# Antibody recognition of a tail fiber assembly protein

The target is the tail fiber assembly protein from Escherichia coli.

Target sequence, whose residues carry no prefix: MVDSVFSPTENAFYLVALKYDYLTAGTWPSDGINIDAEDALVFMGNAPEGKMRGIGDDGLPCWVDLPSPTHKEQLAAADS

Starting antibody Fv, numbered sequentially along its heavy (H:) and light (L:) chains: VH: DVQLQESGPSLVKPSQTLSLTCSVTGDSFGYSLWSWIRKFPGNRLEYMGFVTEQGFALYNPSLKSRISITRDTSKNQYYLDLNSVTTEDTATYYCANFPPDYWGQGTLVTVSA VL: DIVLTQSPATLSVTPGNSVSLSCRASQSVSKLFHWYQQKSHESPRLLIKYASELFSGIPSRFSGSGSGTDFTLSINSVETEDFGMYFCQQIFNFLLTFGGGTKLEIK

Co-folded model of the target and the binder:
Amino acid sequence: MVDSVFSPTENAFYLVALKYDYLTAGTWPSDGINIDAEDALVFMGNAPEGKMRGIGDDGLPCWVDLPSPTHKEQLAAADS
Amino acid sequence: DVQLQESGPSLVKPSQTLSLTCSVTGDSFGYSLWSWIRKFPGNRLEYMGFVTEQGFALYNPSLKSRISITRDTSKNQYYLDLNSVTTEDTATYYCANFPPDYWGQGTLVTVSA
Amino acid sequence: DIVLTQSPATLSVTPGNSVSLSCRASQSVSKLFHWYQQKSHESPRLLIKYASELFSGIPSRFSGSGSGTDFTLSINSVETEDFGMYFCQQIFNFLLTFGGGTKLEIK
Repeated sequence: MVDSVFSPTENAFYLVALKYDYLTAGTWPSDGINIDAEDALVFMGNAPEGKMRGIGDDGLPCWVDLPSPTHKEQLAAADS
Repeated sequence: DVQLQESGPSLVKPSQTLSLTCSVTGDSFGYSLWSWIRKFPGNRLEYMGFVTEQGFALYNPSLKSRISITRDTSKNQYYLDLNSVTTEDTATYYCANFPPDYWGQGTLVTVSA
Repeated sequence: DIVLTQSPATLSVTPGNSVSLSCRASQSVSKLFHWYQQKSHESPRLLIKYASELFSGIPSRFSGSGSGTDFTLSINSVETEDFGMYFCQQIFNFLLTFGGGTKLEIK
């Protein structure tokens, strides 16, 4: 299983298998929250279309909408 | 969307170090782990390992004594070094995110005297 | 290592017919399981993630099922662009492993 903690301030995953390396470097997150391995794999990977990884109310990752493109940006994308 | 592109030599002599670069462009926000995978002649795929966004790596145990995966954040690149290659290391090498859902185009590296 | 065994090794099919590809894992991987397609001279393309979730942009004629040790990729009404190699993959642990592949070829 992929064991990790999630840092809400960094919006980043820290692997337990590498904890010693992080501690030696002084970079193991103090705000790390344990996350189920299946959820970690989902949120480490590619976001659904139109989404990005954000921080949920519980401090764990969730999918949030990407900022909407402006009208100009939408027209430019359609032209390409 | 994120794009990955492998670069490096296509021919390496036995006992040398195989060194490849993966250049990452586009929107890579949120991706945590960056992988190297290879495909041998005969269509066998092998996961080689990954480097985290914090610069630490985990390797396939079969390669652990020979492999190094590193990154350069300022160039948005990460690297594969495989030491002491033999003809059995001839393969197409891919860089990819983790779990791999974006792959580079692949680069064939032949190990031959 | 978690060994993935794909069957059959080669599957010949006439376009328009439907097929199923099998992958068995040597231990349970829950639903932490992906399917890839690789055509000649192309990189692998993710088709199905987490056993059954269709990846963005993949035609709906592809579907996946299974959990634990037995997994199936189904293609309804095979099209000529579908011929190529299909690989299964487990992501249950950091030592990711792939199946040996099934070649889908024209009958």

All structures and binding effects here are model predictions, and experiments might show something different.

## Round 1

The first replacements are H:F98I/H:D101E/L:N93Y. In CDR-H3, H:F98 rests against the target's helical residues L41 and M44, and H:D101 meets N46. In CDR-L3, L:N93 grazes M1 and V2. The prediction reads as a probable loss in affinity, so the starting design remains the reference, the best design so far.

The variant cannot be placed confidently on the target. Losing the aromatic ring may weaken hydrophobic packing, but the three effects cannot be separated.

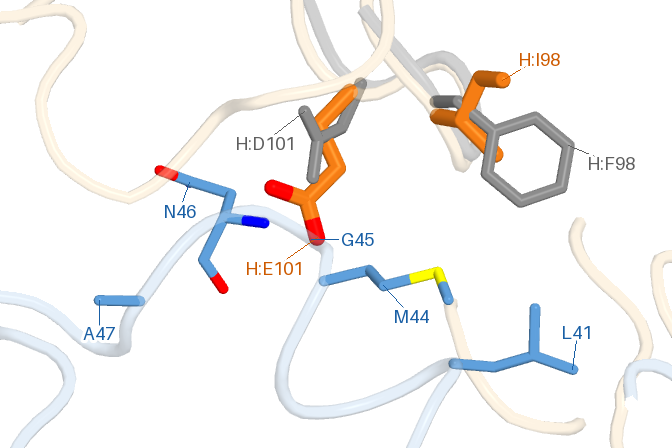
H:F98I/H:D101E laid onto the reference pose, with old side chains in gray, new ones in orange and target residues, including L41, M44 and N46, in blue. These views use one predicted model apiece and draw its polar contacts as dashes; the text goes by what most predictions agree on, which may be fewer bonds.

## Round 2

H:F56K/H:P99I changes a CDR-H2 ring lying against L18, D21 and Y22, and a CDR-H3 proline that brushes L41 and G45. On this target, the pair is a probable wash in predicted binding, and the reference stands.

The lysine retains only Y22, the isoleucine skims G45, and L:Y50 loses its packing against V42. The ring's broader contact seems to be dispensable.

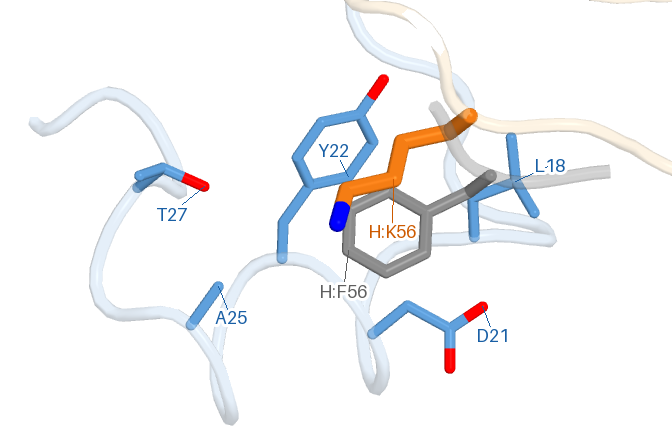
H:F56K beside target residues L18, D21 and Y22.

## Round 3

L:Y50D replaces a CDR-L2 tyrosine that hydrogen-bonds to the L41 backbone and leans on V42. The prediction flags it as possibly neutral for affinity, and it is not kept.

The aspartate finds no lasting partner, and the hydrogen bond from L:S30 to E38 disappears, while H:F29 gains contact with M52. Either the lost interactions contribute little or the new packing offsets them.

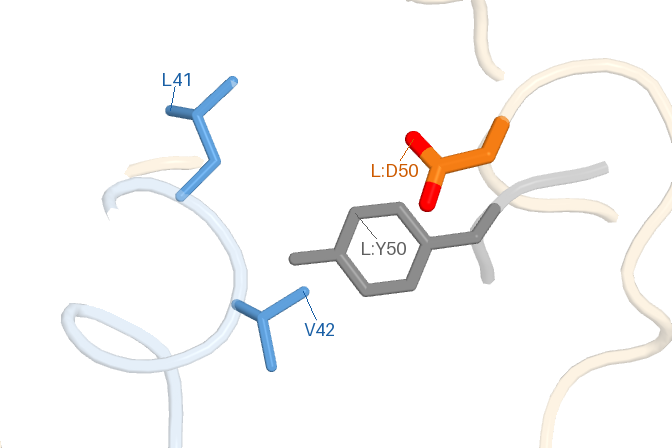
L:Y50D beside target residues L41 and V42.

## Round 4

H:F56H/L:Y50V alters both the ring against L18, D21 and Y22 and the tyrosine against L41 and V42. In the model, the pair appears to have no real effect on binding, leaving the reference unchanged.

Histidine preserves the phenylalanine's contacts, and valine settles against E38, which loses its bond to L:S30. H:F29 reaches M52, and H:P99 reaches L41 and M44. Neither altered position seems to depend on its original side chain.

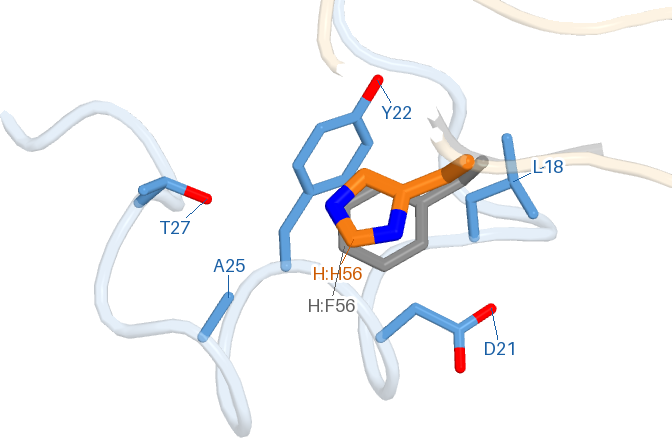
H:F56H with target residues L18, D21 and Y22.

## Round 5

H:Y31R/H:F56L/H:D101E spans the heavy-chain loops. H:Y31, in CDR-H1, lies along the loop residues G45 and N46 and hydrogen-bonds to the latter. H:F56 covers L18, D21 and Y22, and H:D101 touches N46. The computed reading is a probable gain in affinity, and this variant becomes the reference.

The arginine hydrogen-bonds to the backbone of E10 and N11, despite the like charge of R53 nearby. Leucine keeps L18 and Y22, while glutamate has no stable contact. Elsewhere, H:L58 gains A17, H:P99 gains L41, and L:F92 adds a backbone bond to V2. Arginine's long reach and hydrogen-bond donors suit backbone carbonyls and may contribute, though no replacement is isolated here.

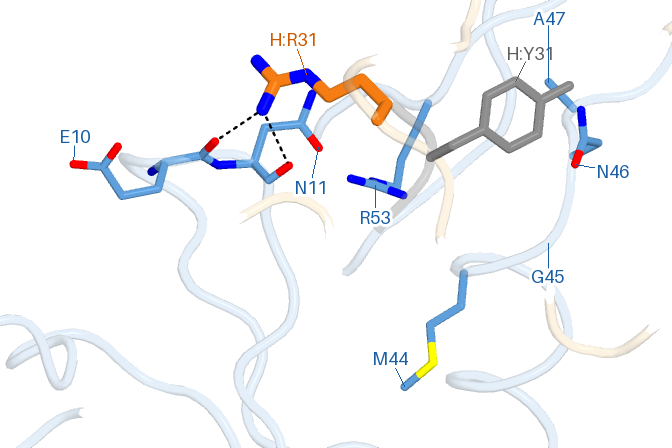
H:Y31R among target residues E10, N11, G45, N46 and R53.

## Round 6

L:F92Y adds a hydroxyl to a CDR-L3 residue that sits against M1 and pairs its backbone with those of M1 and V2. On the target, this is a probable improvement in predicted binding, and it enters the reference.

The tyrosine only brushes M1 and V2. Packing also lapses between H:E53 and A12, H:P99 and L41, and L:F94 and A17. These contacts do not explain the gain.

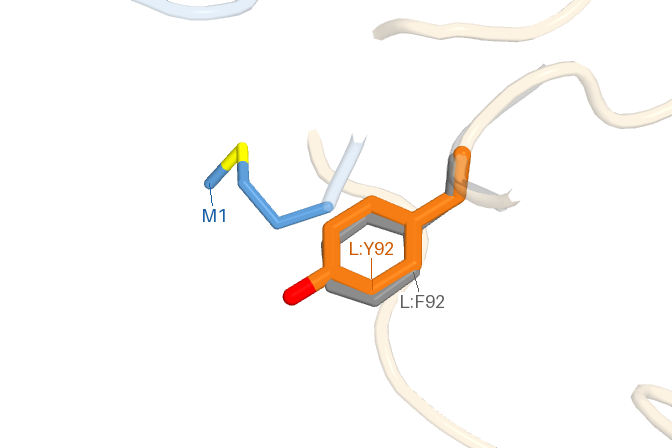
L:F92Y next to target residue M1.

## Round 7

L:Y92A removes the ring from that tyrosine, which lightly touches M1 and V2. The model flags a possible affinity loss, so tyrosine stays.

Alanine makes a backbone hydrogen bond with V2, and H:E53 and H:P99 recover their packing on A12 and L41, respectively. The contacts again fail to account for the result, but this single replacement suggests that a large side chain is useful here.

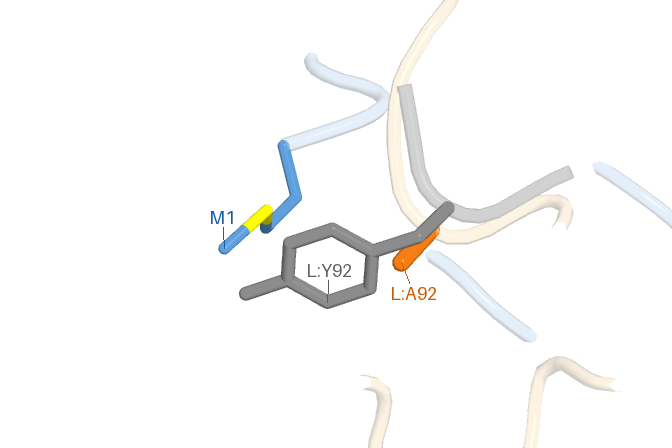
L:Y92A next to target residue M1.

## Round 8

H:T52R/H:E53S/H:L58F reworks CDR-H2, where H:T52 contacts the strand residue L15, H:E53 forms a salt bridge with the target's R53, and H:L58 contacts L18. The combination appears to impair predicted binding severely and is discarded.

No reliable bound arrangement emerges. Plausible causes include a bulky charge beside nonpolar L15, removal of the salt bridge and crowding at L18.

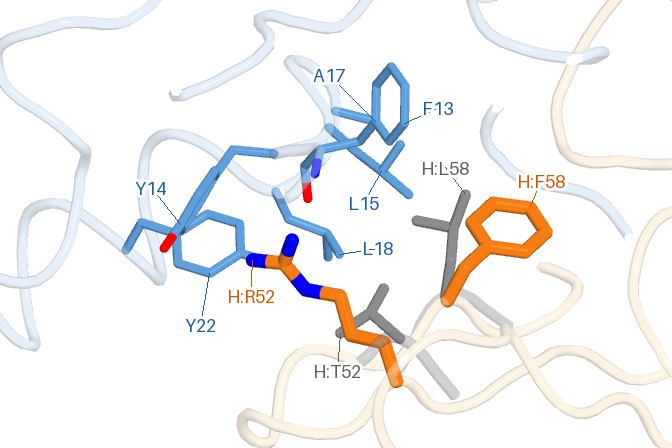
H:T52R/H:L58F laid onto the reference pose, near target residues Y14, L15, A17 and L18.

## Round 9

H:F98A reduces the CDR-H3 side chain against L41 and M44 to a methyl group. The prediction reads as a probable large loss in affinity, and the reference keeps its phenylalanine.

Alanine has no persistent contact with the target. H:S32 gains a hydrogen bond to N46, while L:S30 loses its bond to E38. The ring probably supplies important hydrophobic cover for the helix, an interpretation that also fits round 1.

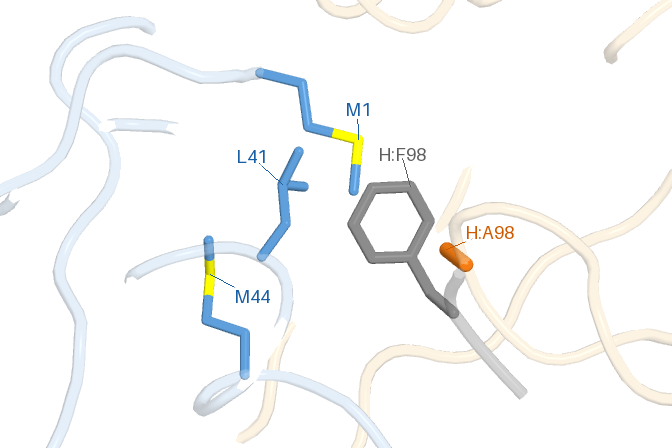
H:F98A with target residues M1, L41 and M44.

## Round 10

H:F50W/H:A57Y enlarges two CDR-H2 residues: H:F50, which rests on L15, and H:A57, which just reaches L18. Against the target, the computed result is a probable severe impairment, and neither is kept.

The model finds no dependable placement for this variant. There may be too little room beside these leucines for larger rings, although either replacement could be responsible.

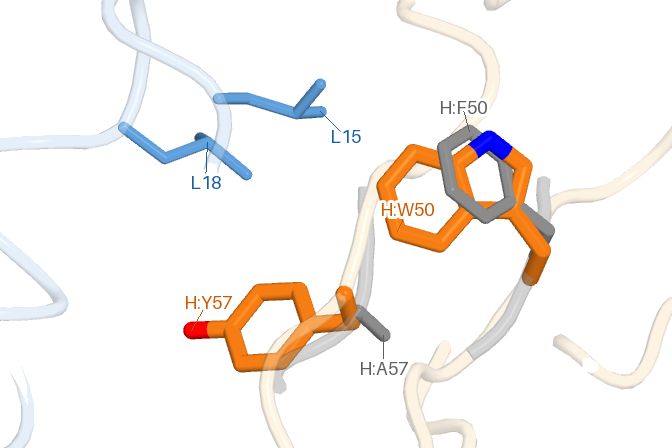
H:F50W/H:A57Y beside target residues L15 and L18.

## Round 11

H:L33F/H:T52V changes a CDR-H1 leucine touching M44 and the CDR-H2 threonine touching L15. The pair appears to improve modelled binding and is carried into the reference.

H:F33 now spans L15 and M44, and H:V52 contacts L15 and L18, while H:F98 gives up M44. Valine resembles threonine in size but has a methyl in place of the hydroxyl, which suits leucine neighbours. Together, the replacements probably cover this nonpolar surface more fully.

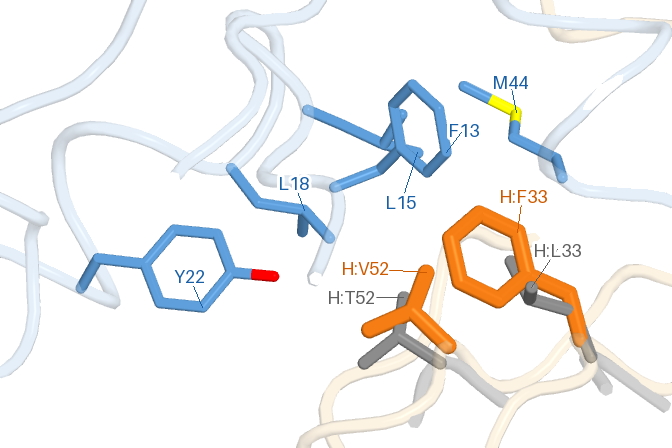
H:L33F/H:T52V with target residues L15, L18 and M44.

## Round 12

L:F33L shrinks a CDR-L1 residue that has no regular contact with the target. It appears to leave predicted binding about the same, and the reference is retained.

Leucine is equally uninvolved, so the position probably lies outside the binding surface.

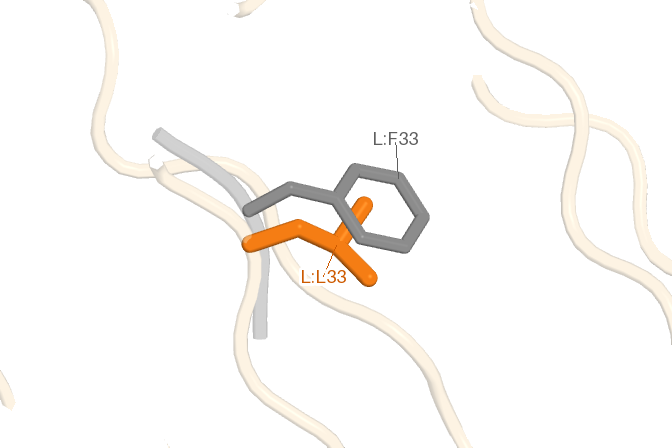
L:F33L, with no target residue close enough to be drawn.

## Round 13

L:L95I moves the branch point of a CDR-L3 side chain that lacks a stable target partner. The computed reading is probably no real difference in affinity, and leucine stays.

Isoleucine likewise makes no lasting contact, so this conservative exchange presumably leaves the interface undisturbed.

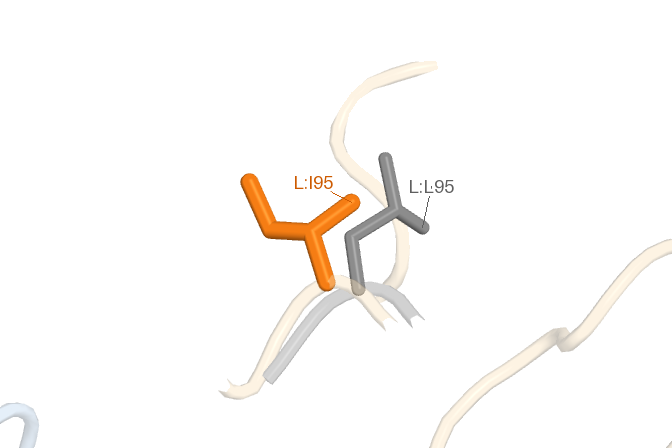
L:L95I, with no target residue near enough to show.

## Round 14

H:A57L/L:F94Y alters the alanine at the edge of L18 and a CDR-L3 ring seated against V2 and L15. On the target, the prediction is a probable large impairment, and the pair is dropped.

Leucine still only skims L18, while tyrosine loses L15 and scarcely reaches V2. H:L56 loses D21, and H:D1 comes near the like-charged E49, although H:E53 gains packing with A12 and a bond to the F13 backbone. A hydroxyl may be unwelcome between V2 and L15. Alternatively, bulk at H:57 may be costly, as it could have been in round 10.

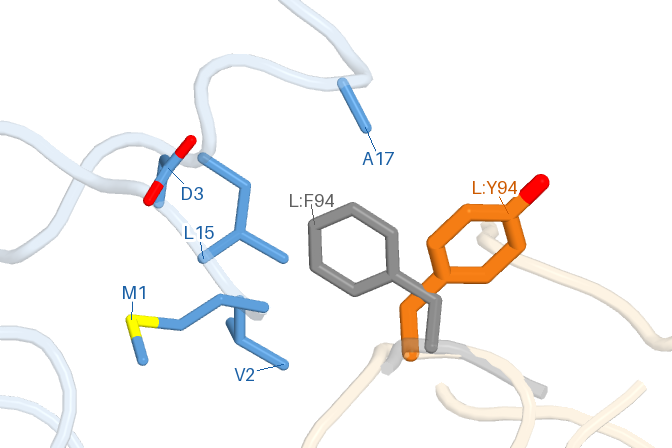
L:F94Y among target residues V2, L15 and A17.

## Round 15

H:P99L/L:N93S/L:F94V replaces the proline against L41, the asparagine grazing M1 and V2, and the ring against V2 and L15. The prediction flags the set as possibly making no difference to affinity, and the reference holds.

H:L99 keeps L41, L:S93 brushes V2, and L:V94 contacts V2 and A17. H:F98 and L:I91 lose their packing on L41, while H:S32 bonds to N46 and H:E53 engages A12 and the F13 backbone. Gains may balance losses, and a smaller nonpolar residue seems acceptable at L:94 in this combination.

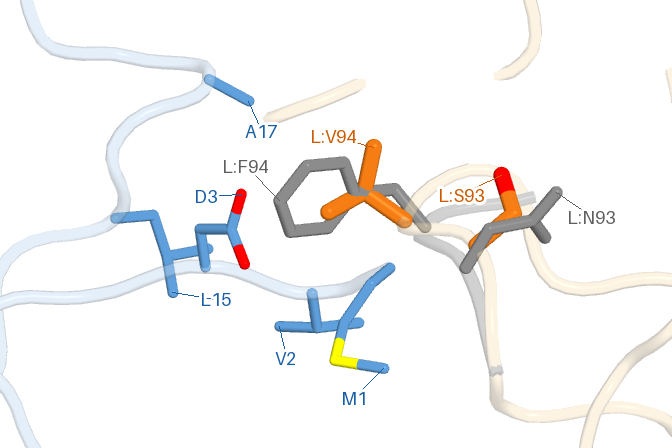
L:N93S/L:F94V near target residues M1, V2, L15 and A17.

## Round 16

H:D27I/H:R31T/L:I91A involves CDR-H1 and CDR-L3. H:D27 lightly touches N46, H:R31 lies against N11 and bonds to the backbone of E10 and N11, and L:I91 rests on L41. The set appears to impair predicted binding and is not adopted.

H:I27 settles against N46, and H:E53 gains A12 and a bond to the F13 backbone. However, H:T31 merely grazes M44 and R53, as L:A91 does V2 and L41. Both shorter side chains probably lack the reach to maintain the earlier interactions.

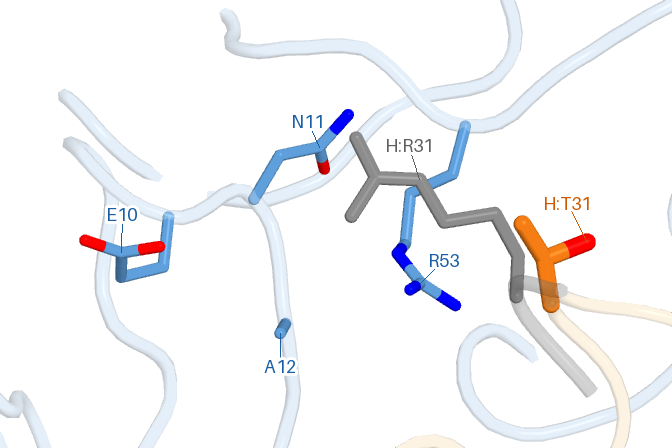
H:R31T with target residues E10, N11, A12 and R53.

## Round 17

H:G30T/L:I91L changes a CDR-H1 glycine with no consistent contact in the reference, and the isoleucine against L41. The prediction reads as probably no real change in affinity, so neither is carried forward.

Threonine finds no partner, and leucine only brushes V2 and L41. Close packing by L:91 thus seems dispensable, which points tentatively to the missing arginine as the larger cost in round 16.

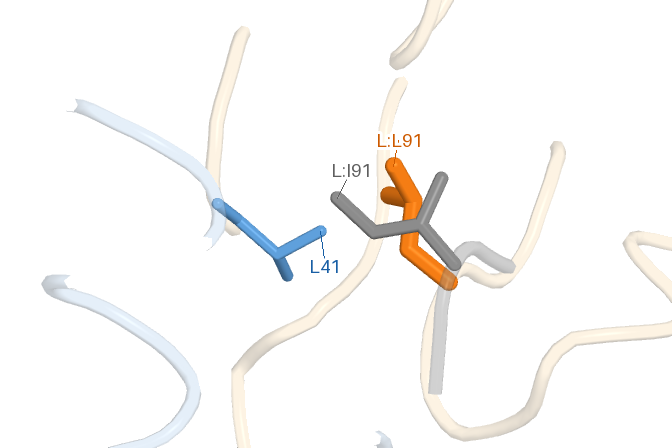
L:I91L beside target residue L41.

## Round 18

H:N97F/L:Y92V/L:F94L alters CDR-H3 and CDR-L3. H:N97 skims N46, and L:F94 contacts V2 and L15. In the current reference, L:Y92 lies against M1 and pairs its backbone with M1 and V2. On the target, the set is a probable major impairment of predicted binding, and the reference stands.

H:F97 still only skims N46, and L:L94 keeps V2 and L15, but L:V92 retains just the backbone bond to M1. H:R31 loses its bond to E10, and H:L58 loses A17 and L18. Removing the tyrosine may contribute, as in round 7, while the distant losses suggest a shifted fit.

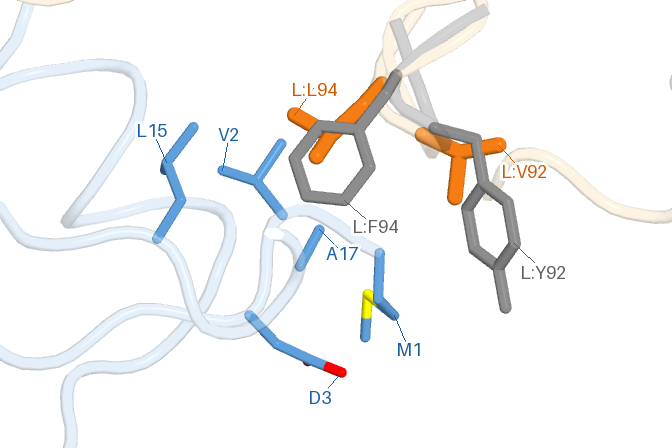
L:Y92V/L:F94L with target residues M1, V2 and L15.

## What the target asks of a binder

The best design overall comes from round 11 and carries H:Y31R/H:L33F/H:T52V/H:F56L/H:D101E/L:F92Y. It is predicted to bind far better than the starting design, with moderate confidence in the modelled interface.

Final sequence: VH: DVQLQESGPSLVKPSQTLSLTCSVTGDSFGRSFWSWIRKFPGNRLEYMGFVVEQGLALYNPSLKSRISITRDTSKNQYYLDLNSVTTEDTATYYCANFPPEYWGQGTLVTVSA VL: DIVLTQSPATLSVTPGNSVSLSCRASQSVSKLFHWYQQKSHESPRLLIKYASELFSGIPSRFSGSGSGTDFTLSINSVETEDFGMYFCQQIYNFLLTFGGGTKLEIK

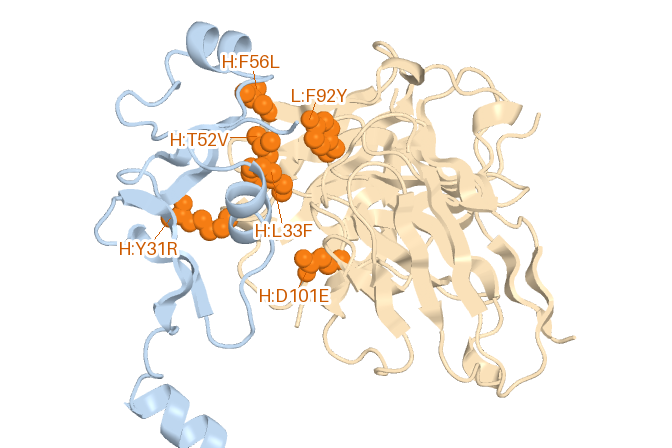
The final complex, with the target in pale blue, the binder in pale orange and side chains that differ from the start as orange spheres.

The predictions favor nonpolar cover over L15, L18, L41 and M44. The clearest case is the aromatic H:F98 against L41. Beside it, the best design places rings at H:33 and H:50, a compact valine at H:52, leucine at H:58 and a nonpolar side chain at L:94. Near M1 and V2, tyrosine at L:92 is preferred to phenylalanine or alanine. A long hydrogen-bond donor at H:31, reaching the backbone of E10 and N11, also seems favored, though arginine is tested only alongside other replacements. H:56, L:50, L:33 and L:95 tolerate the alternatives tried.

The predictions disfavor stripping the ring from H:98 or L:92. With less certain attribution, they also argue against shortening H:R31, adding a hydroxyl at L:94, and introducing bulk or charge where H:50, H:52, H:57 and H:58 face L15 and L18.